# Changing a minibinder against odorant binding protein OBPu1

The target was OBPu1, an odorant binding protein from the red palm weevil, Rhynchophorus ferrugineus. Its site was largely helical, with hydrophobic side chains lying among charged and polar ones. A 94-residue minibinder faced it with helices 1 and 2.

Target sequence: MNNLVVLLLYIGYFVVQADLTPQQREELFKVQVECMEETGATDDMIMSAFAGNFSDDPIFKEHLVCIGRKSGVIDDEGKYHKDLMKQGLMTFINDEDTIDQMLEKCYIEQDSIQELAYRMTKCLYNEHFGL

Starting binder: LVERMLEFAEKLVDETYPEYKDEVKKSESGEPSPRIVIAVTKLAGYMFNLLDTVEELAEERLESEDEEEREEAEELLERYKKVKERAEKLLEEL

A model of the two together, with the target as the first chain:
């Protein structure tokens, strides 16, 4: 999976899919299903997340980590690559200062990568939609 | 994979999206929450993006040299048309 598709998979997963090709949308969905199979995440958890309702079930948090790993924004050591996240956000927010502010607000170290992924995903959704 | 996409979209159309849409309708005489409005909008967008993808991928399979793939694509497109008709009807009620 190349860097552009990987970045779009992470950022577009719950927020934006409008400008993707059918092949890119298929790849997003393939990763979604692979992660659901790996973690046990249910259709309901995923559908609710697209509505902005992010389950606090540990299974859903593991799903988010799985998405991050398959997209490449989380490496094999369980660390986020902020440069890749920023690059992905630039795809639909063409303002580096806005992205820096969003990441400063939303990327806050946690006791686990699962909790970091969960809280950052919720925060980015809320910031994107002005909630 | 395309078959699973259609199944996922069908659940959105028949179950999940109607639930959120009903919550917006309850709010119309009052003040609807911005979060609920965004939720309905996002689910509708995702639902139709999945359906558009199913159509495009299935139409590509109609050009396959493999007759079995072409027949599977025709069946997928027939199911797709029924699901999309229900989805469009839901959108008209907004």

The structures and binding effects here, however plausible, were computed and not measured. Each mutant was built from and compared with the parent, the best design up to that point, which stayed in place unless a replacement is noted.

## N49D

Binder N49, in helix 2, lay against target R25. Predicted affinity hardly moved. The aspartate formed a salt bridge with R25, but binder L50 lost contact with target F29, so gain and loss may have cancelled.

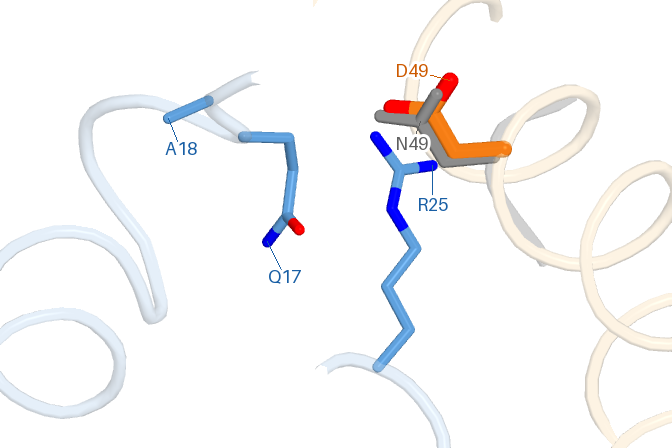
N49D near target Q17, A18 and R25, with the old side chain gray, the new one orange and target residues blue. In every panel, a dashed line is a polar contact in that particular model; the text counts only contacts that most of the models share.

## L1R + Y20R + R35Y

L1 packed on target E26, F29 and K30. Y20 touched target A51 and hydrogen-bonded to N53, while R35 bonded to target N126 and touched L131. The modelled interaction got much weaker. Both new arginines only grazed the target, and Y35 kept L131 without the bond. Losses at both ends of the interface probably added up.

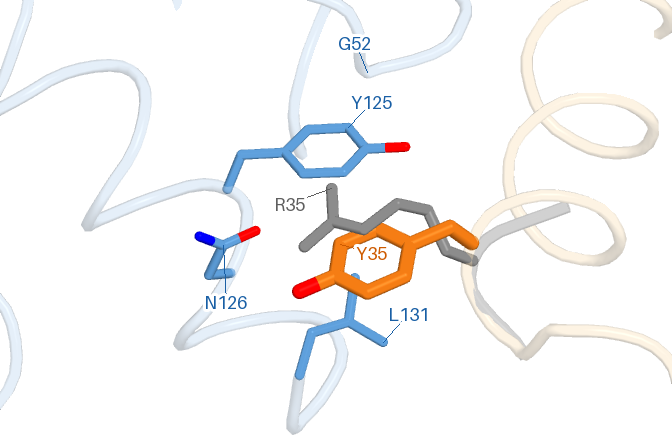
R35Y with target G52, Y125, N126 and L131.

## L12F + A39E + L50V

L12 rested on target M47, A39 on target A51 and L50 on target F29. Predicted affinity fell sharply. F12 kept M47 and E39 added a hydrogen bond to target N53, but the shorter V50 made no steady contact. Binder R35 lost target N126 and L131, and I38 lost target F129, suggesting that the larger glutamate displaced this stretch of helix 2.

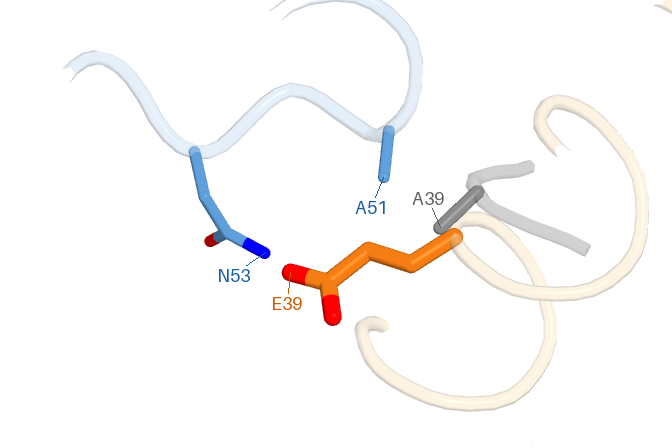
A39E beside target A51 and N53.

## A39W + T53E + L57Y

A39 touched target A51, T53 met target P22 and R25, and L57 met target E26. Together the changes were predicted to be very harmful. W39 still touched A51, but binder R35 again lost its partners. E53 sat near the like-charged E26, and Y57 found no stable contact. Crowding and repulsion were both plausible causes.

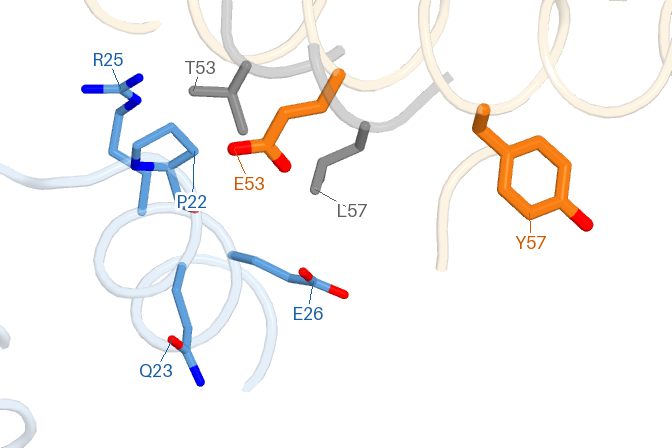
T53E and L57Y with target P22, Q23, R25 and E26.

## F8I + L57V + E60K

F8, in helix 1, spanned target F29, D43, I46 and M47. L57 touched target E26, and E60 hydrogen-bonded to target Q23. This mutant was predicted to diminish binding. I8 kept only F29 and D43, V57 scarcely reached E26, and K60 had no steady partner. Contact thinned at each position, so no single change could be blamed.

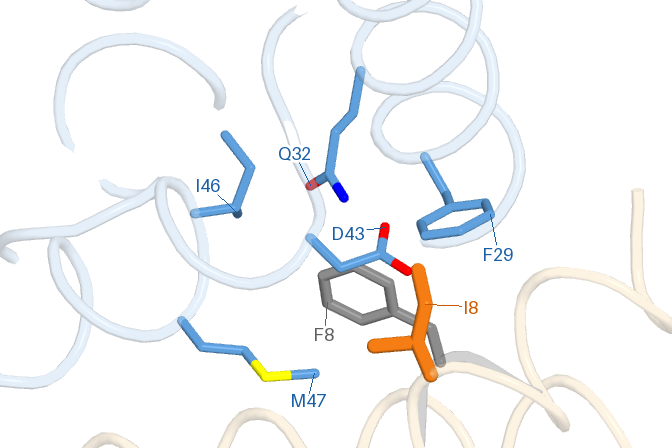
F8I among target F29, Q32, D43, I46 and M47.

## M5Y

M5, in helix 1, packed against target E26 and F29. Predicted affinity fell. Tyrosine kept only F29, and binder K42 and Y46 lost hydrogen bonds to the target's V15 backbone and Q32, respectively. The rigid ring may have fitted less well than flexible methionine, shifting helix 2.

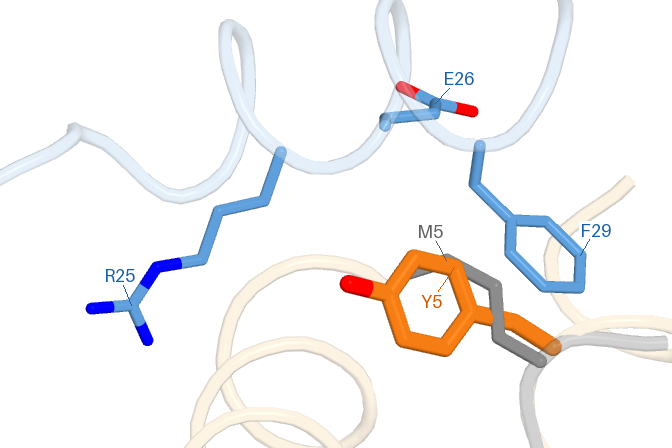
M5Y near target R25, E26 and F29.

## K11Q + Y46K + L50I

K11 formed a salt bridge with target D43 and touched M47. Y46 packed on target Q17 and F50 and hydrogen-bonded to Q32, while L50 touched target F29. The modelled interaction got far weaker. No reliable pose emerged, so the new contacts were unknown. Trading a central aromatic ring for a charge was one possible cause.

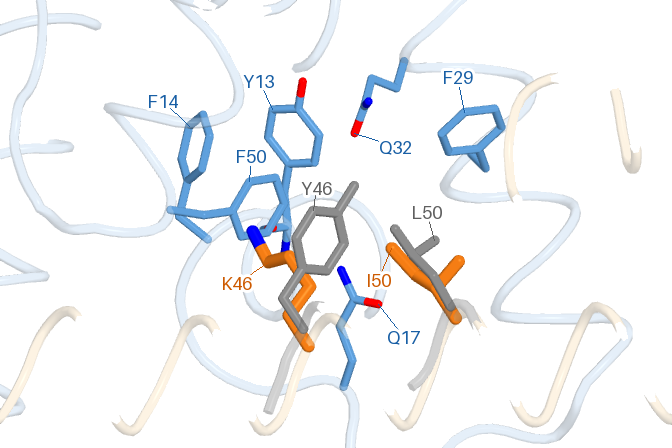
Y46K and L50I, laid onto the parent's pose, with target Y13, F14, Q17, F29, Q32 and F50.

## L12Y + A39E + E60K

L12 touched target M47, A39 touched target A51, and E60 bonded to target Q23. The combination was predicted to diminish binding greatly. Y12 and K60 only brushed those partners. E39 again bonded to target N53 while binder R35 lost target N126 and L131. Every enlargement of A39 had coincided with that loss, hinting at limited room, although none was tested alone.

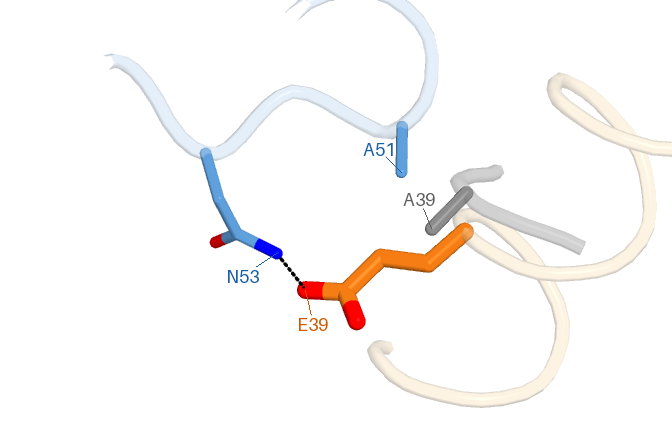
A39E next to target A51 and N53.

## L43F

L43, in helix 2, lay on target F50 and A51. The change was predicted to be harmful. Phenylalanine added contact with target M47, but binder Y46 and E60 lost their bonds to target Q32 and Q23, and L50 left target F29. Extra bulk probably unseated the rest of the helix.

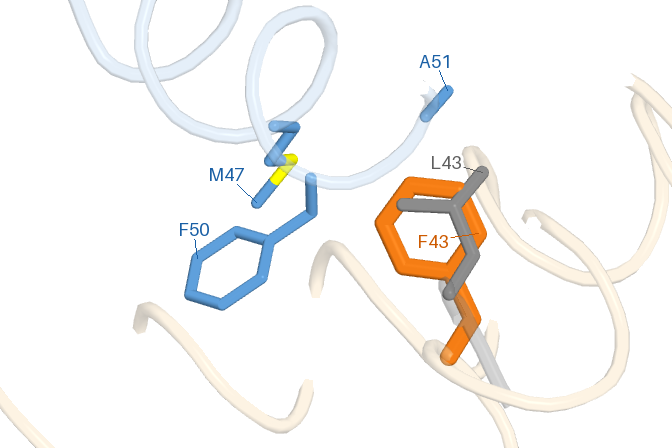
L43F against target M47, F50 and A51.

## R4Y + K42M + L57F

R4 touched target F29 and formed a salt bridge with D43. K42 packed on target V15 and F129 and bonded to the V15 backbone, while L57 touched target E26. Predicted affinity stayed about level. Y4 hydrogen-bonded to D43 and added target V33, M42 added target F14 and V16, and F57 added target P22 and Q23. Losses elsewhere, including binder L43's contact with target F50, may have offset this packing.

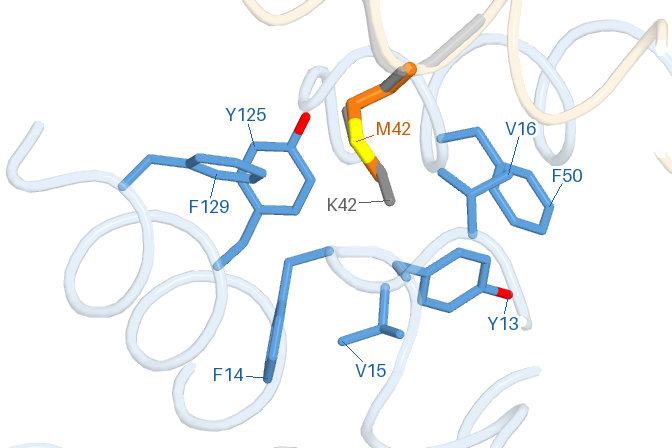
K42M with target Y13, F14, V15, V16, F50, Y125 and F129.

## K42A

K42, in helix 2, met target V15 and F129, bonding to the former's backbone. Predicted affinity rose, and this mutant became the parent. Alanine only skimmed target F14 and F50, but binder Y46 now packed on target Y13, and N49 hydrogen-bonded to target Y13 and Q17. Removing the long side chain probably let this part of the target settle against the helix. Methionine, uncharged but still long, had brought no gain in its combination.

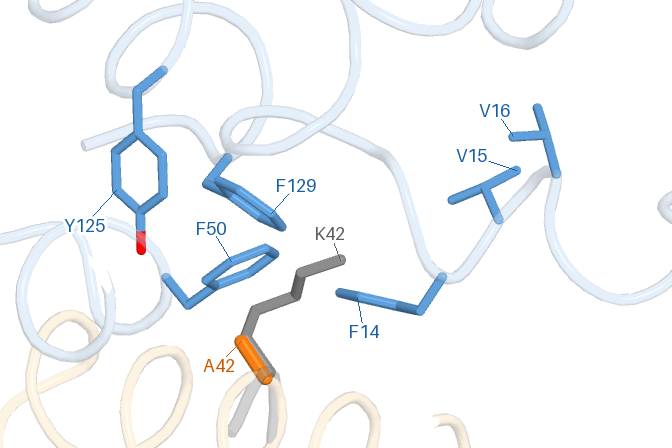
K42A with target F14, V15, V16, F50, Y125 and F129.

## N49D again

In this parent, N49 hydrogen-bonded to target Y13 and Q17. This time the modelled interaction got weaker. D49 turned to the target's A18 backbone and R25, and binder Y46 lost target Y13 and Q32. Unlike asparagine, aspartate cannot donate a side-chain hydrogen bond, which probably mattered only once those new partners were in reach.

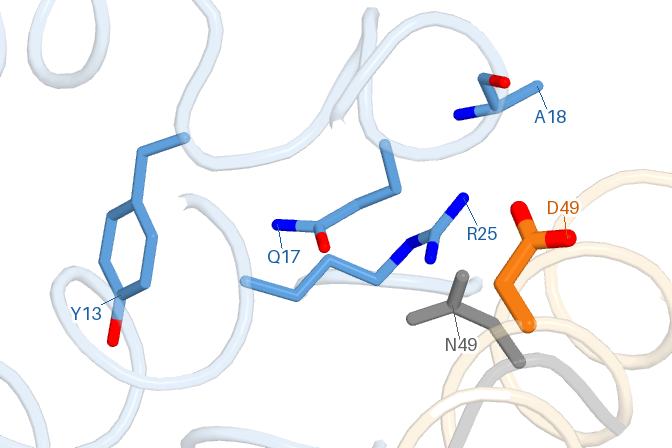
N49D with target Y13, Q17, A18 and R25.

## L1M + V2L + A39G

L1 packed on target E26, F29 and K30, V2 grazed target E26, and A39 touched target A51. The trio was predicted to boost binding and was carried forward as the parent. M1 and L2 made the same contacts as before, while G39 lightly touched target F50, A51 and Y125. Binder L43 moved from target F50 to M47, and N49 lost its bond to target Y13. Glycine may have allowed a closer fit, but the contacts did not single out a cause.

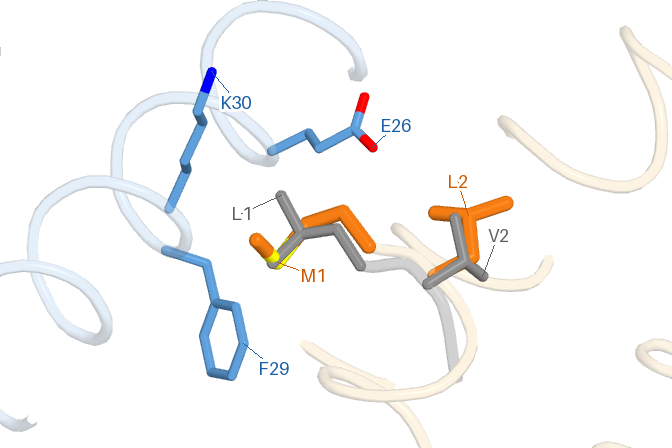
L1M and V2L beside target E26, F29 and K30.

## M1L + M5L + Y46F

M1 covered target E26, F29 and K30, and M5 touched the first two. Y46 packed on target Y13 and F50 and bonded to Q32. Predicted affinity dropped. L1 kept the same partners, but L5 retained only F29 and F46 only F50. Without its hydroxyl, the ring could not bond to Q32, which may explain part of the loss.

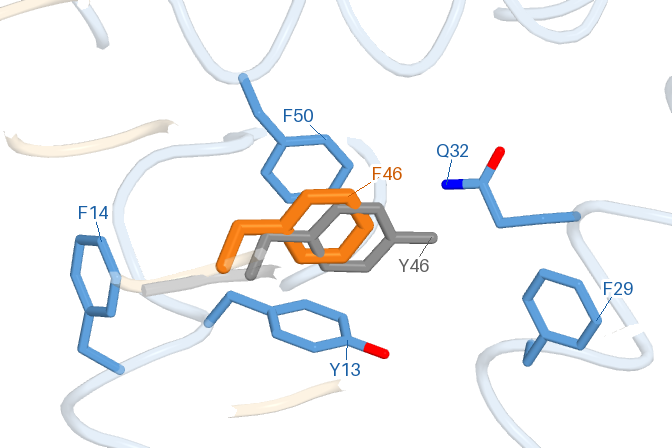
Y46F with target Y13, F14, F29, Q32 and F50.

## F8V + R35A + Y46F

F8 contacted target F29, D43, I46 and M47. R35 bonded to target N126 and touched L131, and Y46 met target Y13, F50 and Q32. These changes were predicted to be harmful. V8 reached only F29 and A35 only L131, while F46 packed on Y13, F29 and F50. Reduced packing at position 8 and the missing bonds to N126 and Q32 could each have contributed.

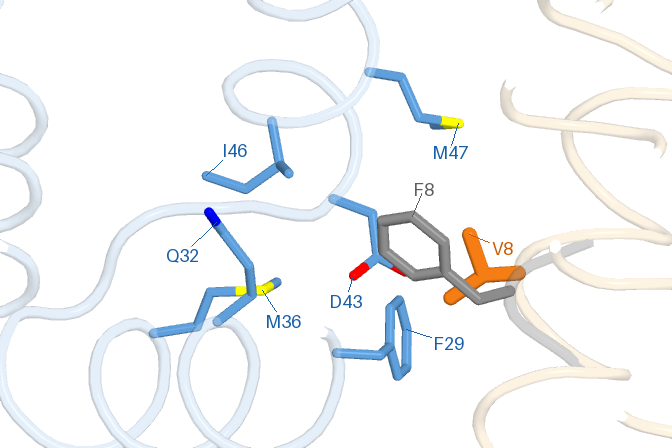
F8V among target F29, Q32, M36, D43, I46 and M47.

## Y20D

Y20, in helix 1, hydrogen-bonded to target S48 and N53 and rested on A51. The modelled interaction weakened. Aspartate made no lasting contact, probably being too short. Binder T16 also left target M47, and binder E15 came near the like-charged target D44.

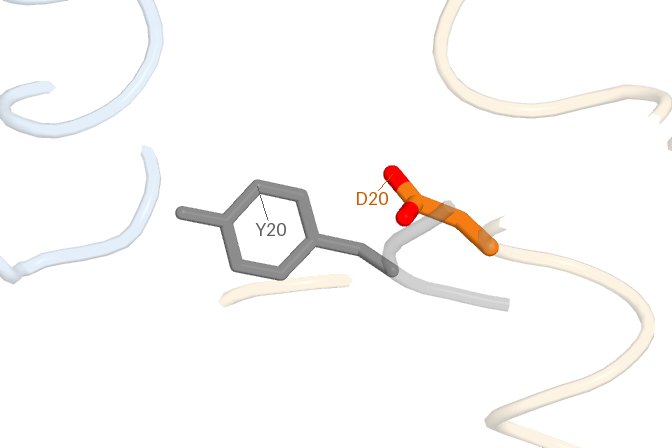
Y20D, with the old binder laid onto the new pose and no target residue close enough to be drawn.

## E60D

E60, in helix 2, hydrogen-bonded to target Q23. Shortening it was predicted to be harmless. D60 hardly reached Q23, suggesting that this peripheral bond contributed little.

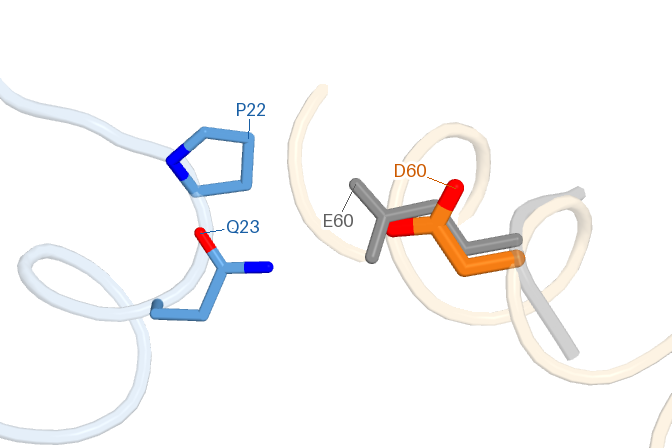
E60D near target P22 and Q23.

## F8I alone

F8 lay across target F29, D43, I46 and M47. Predicted affinity was essentially unchanged. Isoleucine kept F29 and D43, and binder Y46 picked up target I46, perhaps compensating. The earlier loss with F8I + L57V + E60K may therefore have come from the other changes, although the parent differed.

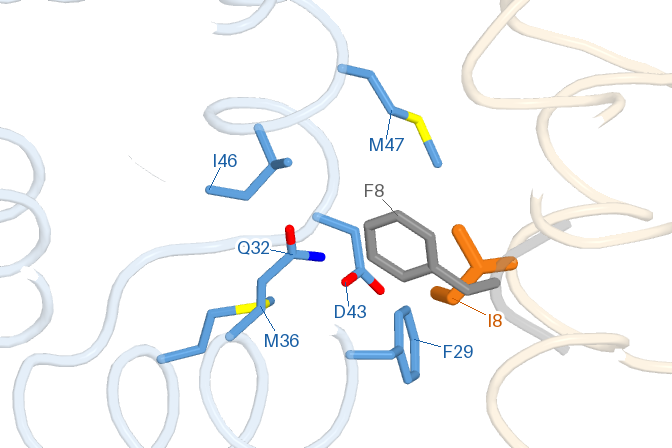
F8I with target F29, Q32, M36, D43, I46 and M47.

## What the target wants from a binder

The best design carried L1M + V2L + A39G + K42A. It had a confidently modelled interface and was predicted to bind far more strongly than the start.

Final binder: MLERMLEFAEKLVDETYPEYKDEVKKSESGEPSPRIVIGVTALAGYMFNLLDTVEELAEERLESEDEEEREEAEELLERYKKVKERAEKLLEEL

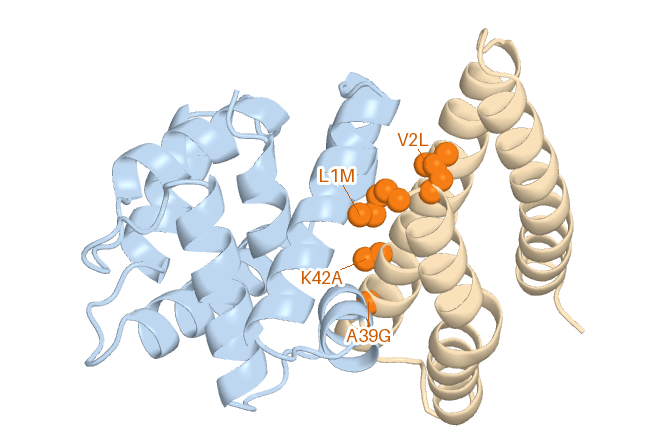
The final complex, with the target pale blue, the binder pale orange and side chains that differ from the start as orange spheres.

The predictions favored hydrophobic side chains at binder positions 1, 5, 8, 12, 43 and 50, covering target F29 and M47. Methionine suited position 5 and leucine position 43, while position 8 accepted phenylalanine or isoleucine. They also favored small residues at 42 and, less certainly, 39, near target F50.

Around that core, the favored polar contacts were binder Y20 with target S48 and N53, binder N49 with target Q17 and, on evidence from combined changes, binder Y46 with target Q32 and binder R35 with target N126. The bond from binder E60 appeared dispensable.

The models argued against larger rings at 5 and 43, aspartate at 20 and, once position 42 was small, aspartate at 49. Bulk at 39 and an acid at 53, near target E26, were also suspect. New contacts did not by themselves raise predicted affinity, especially when existing ones were lost.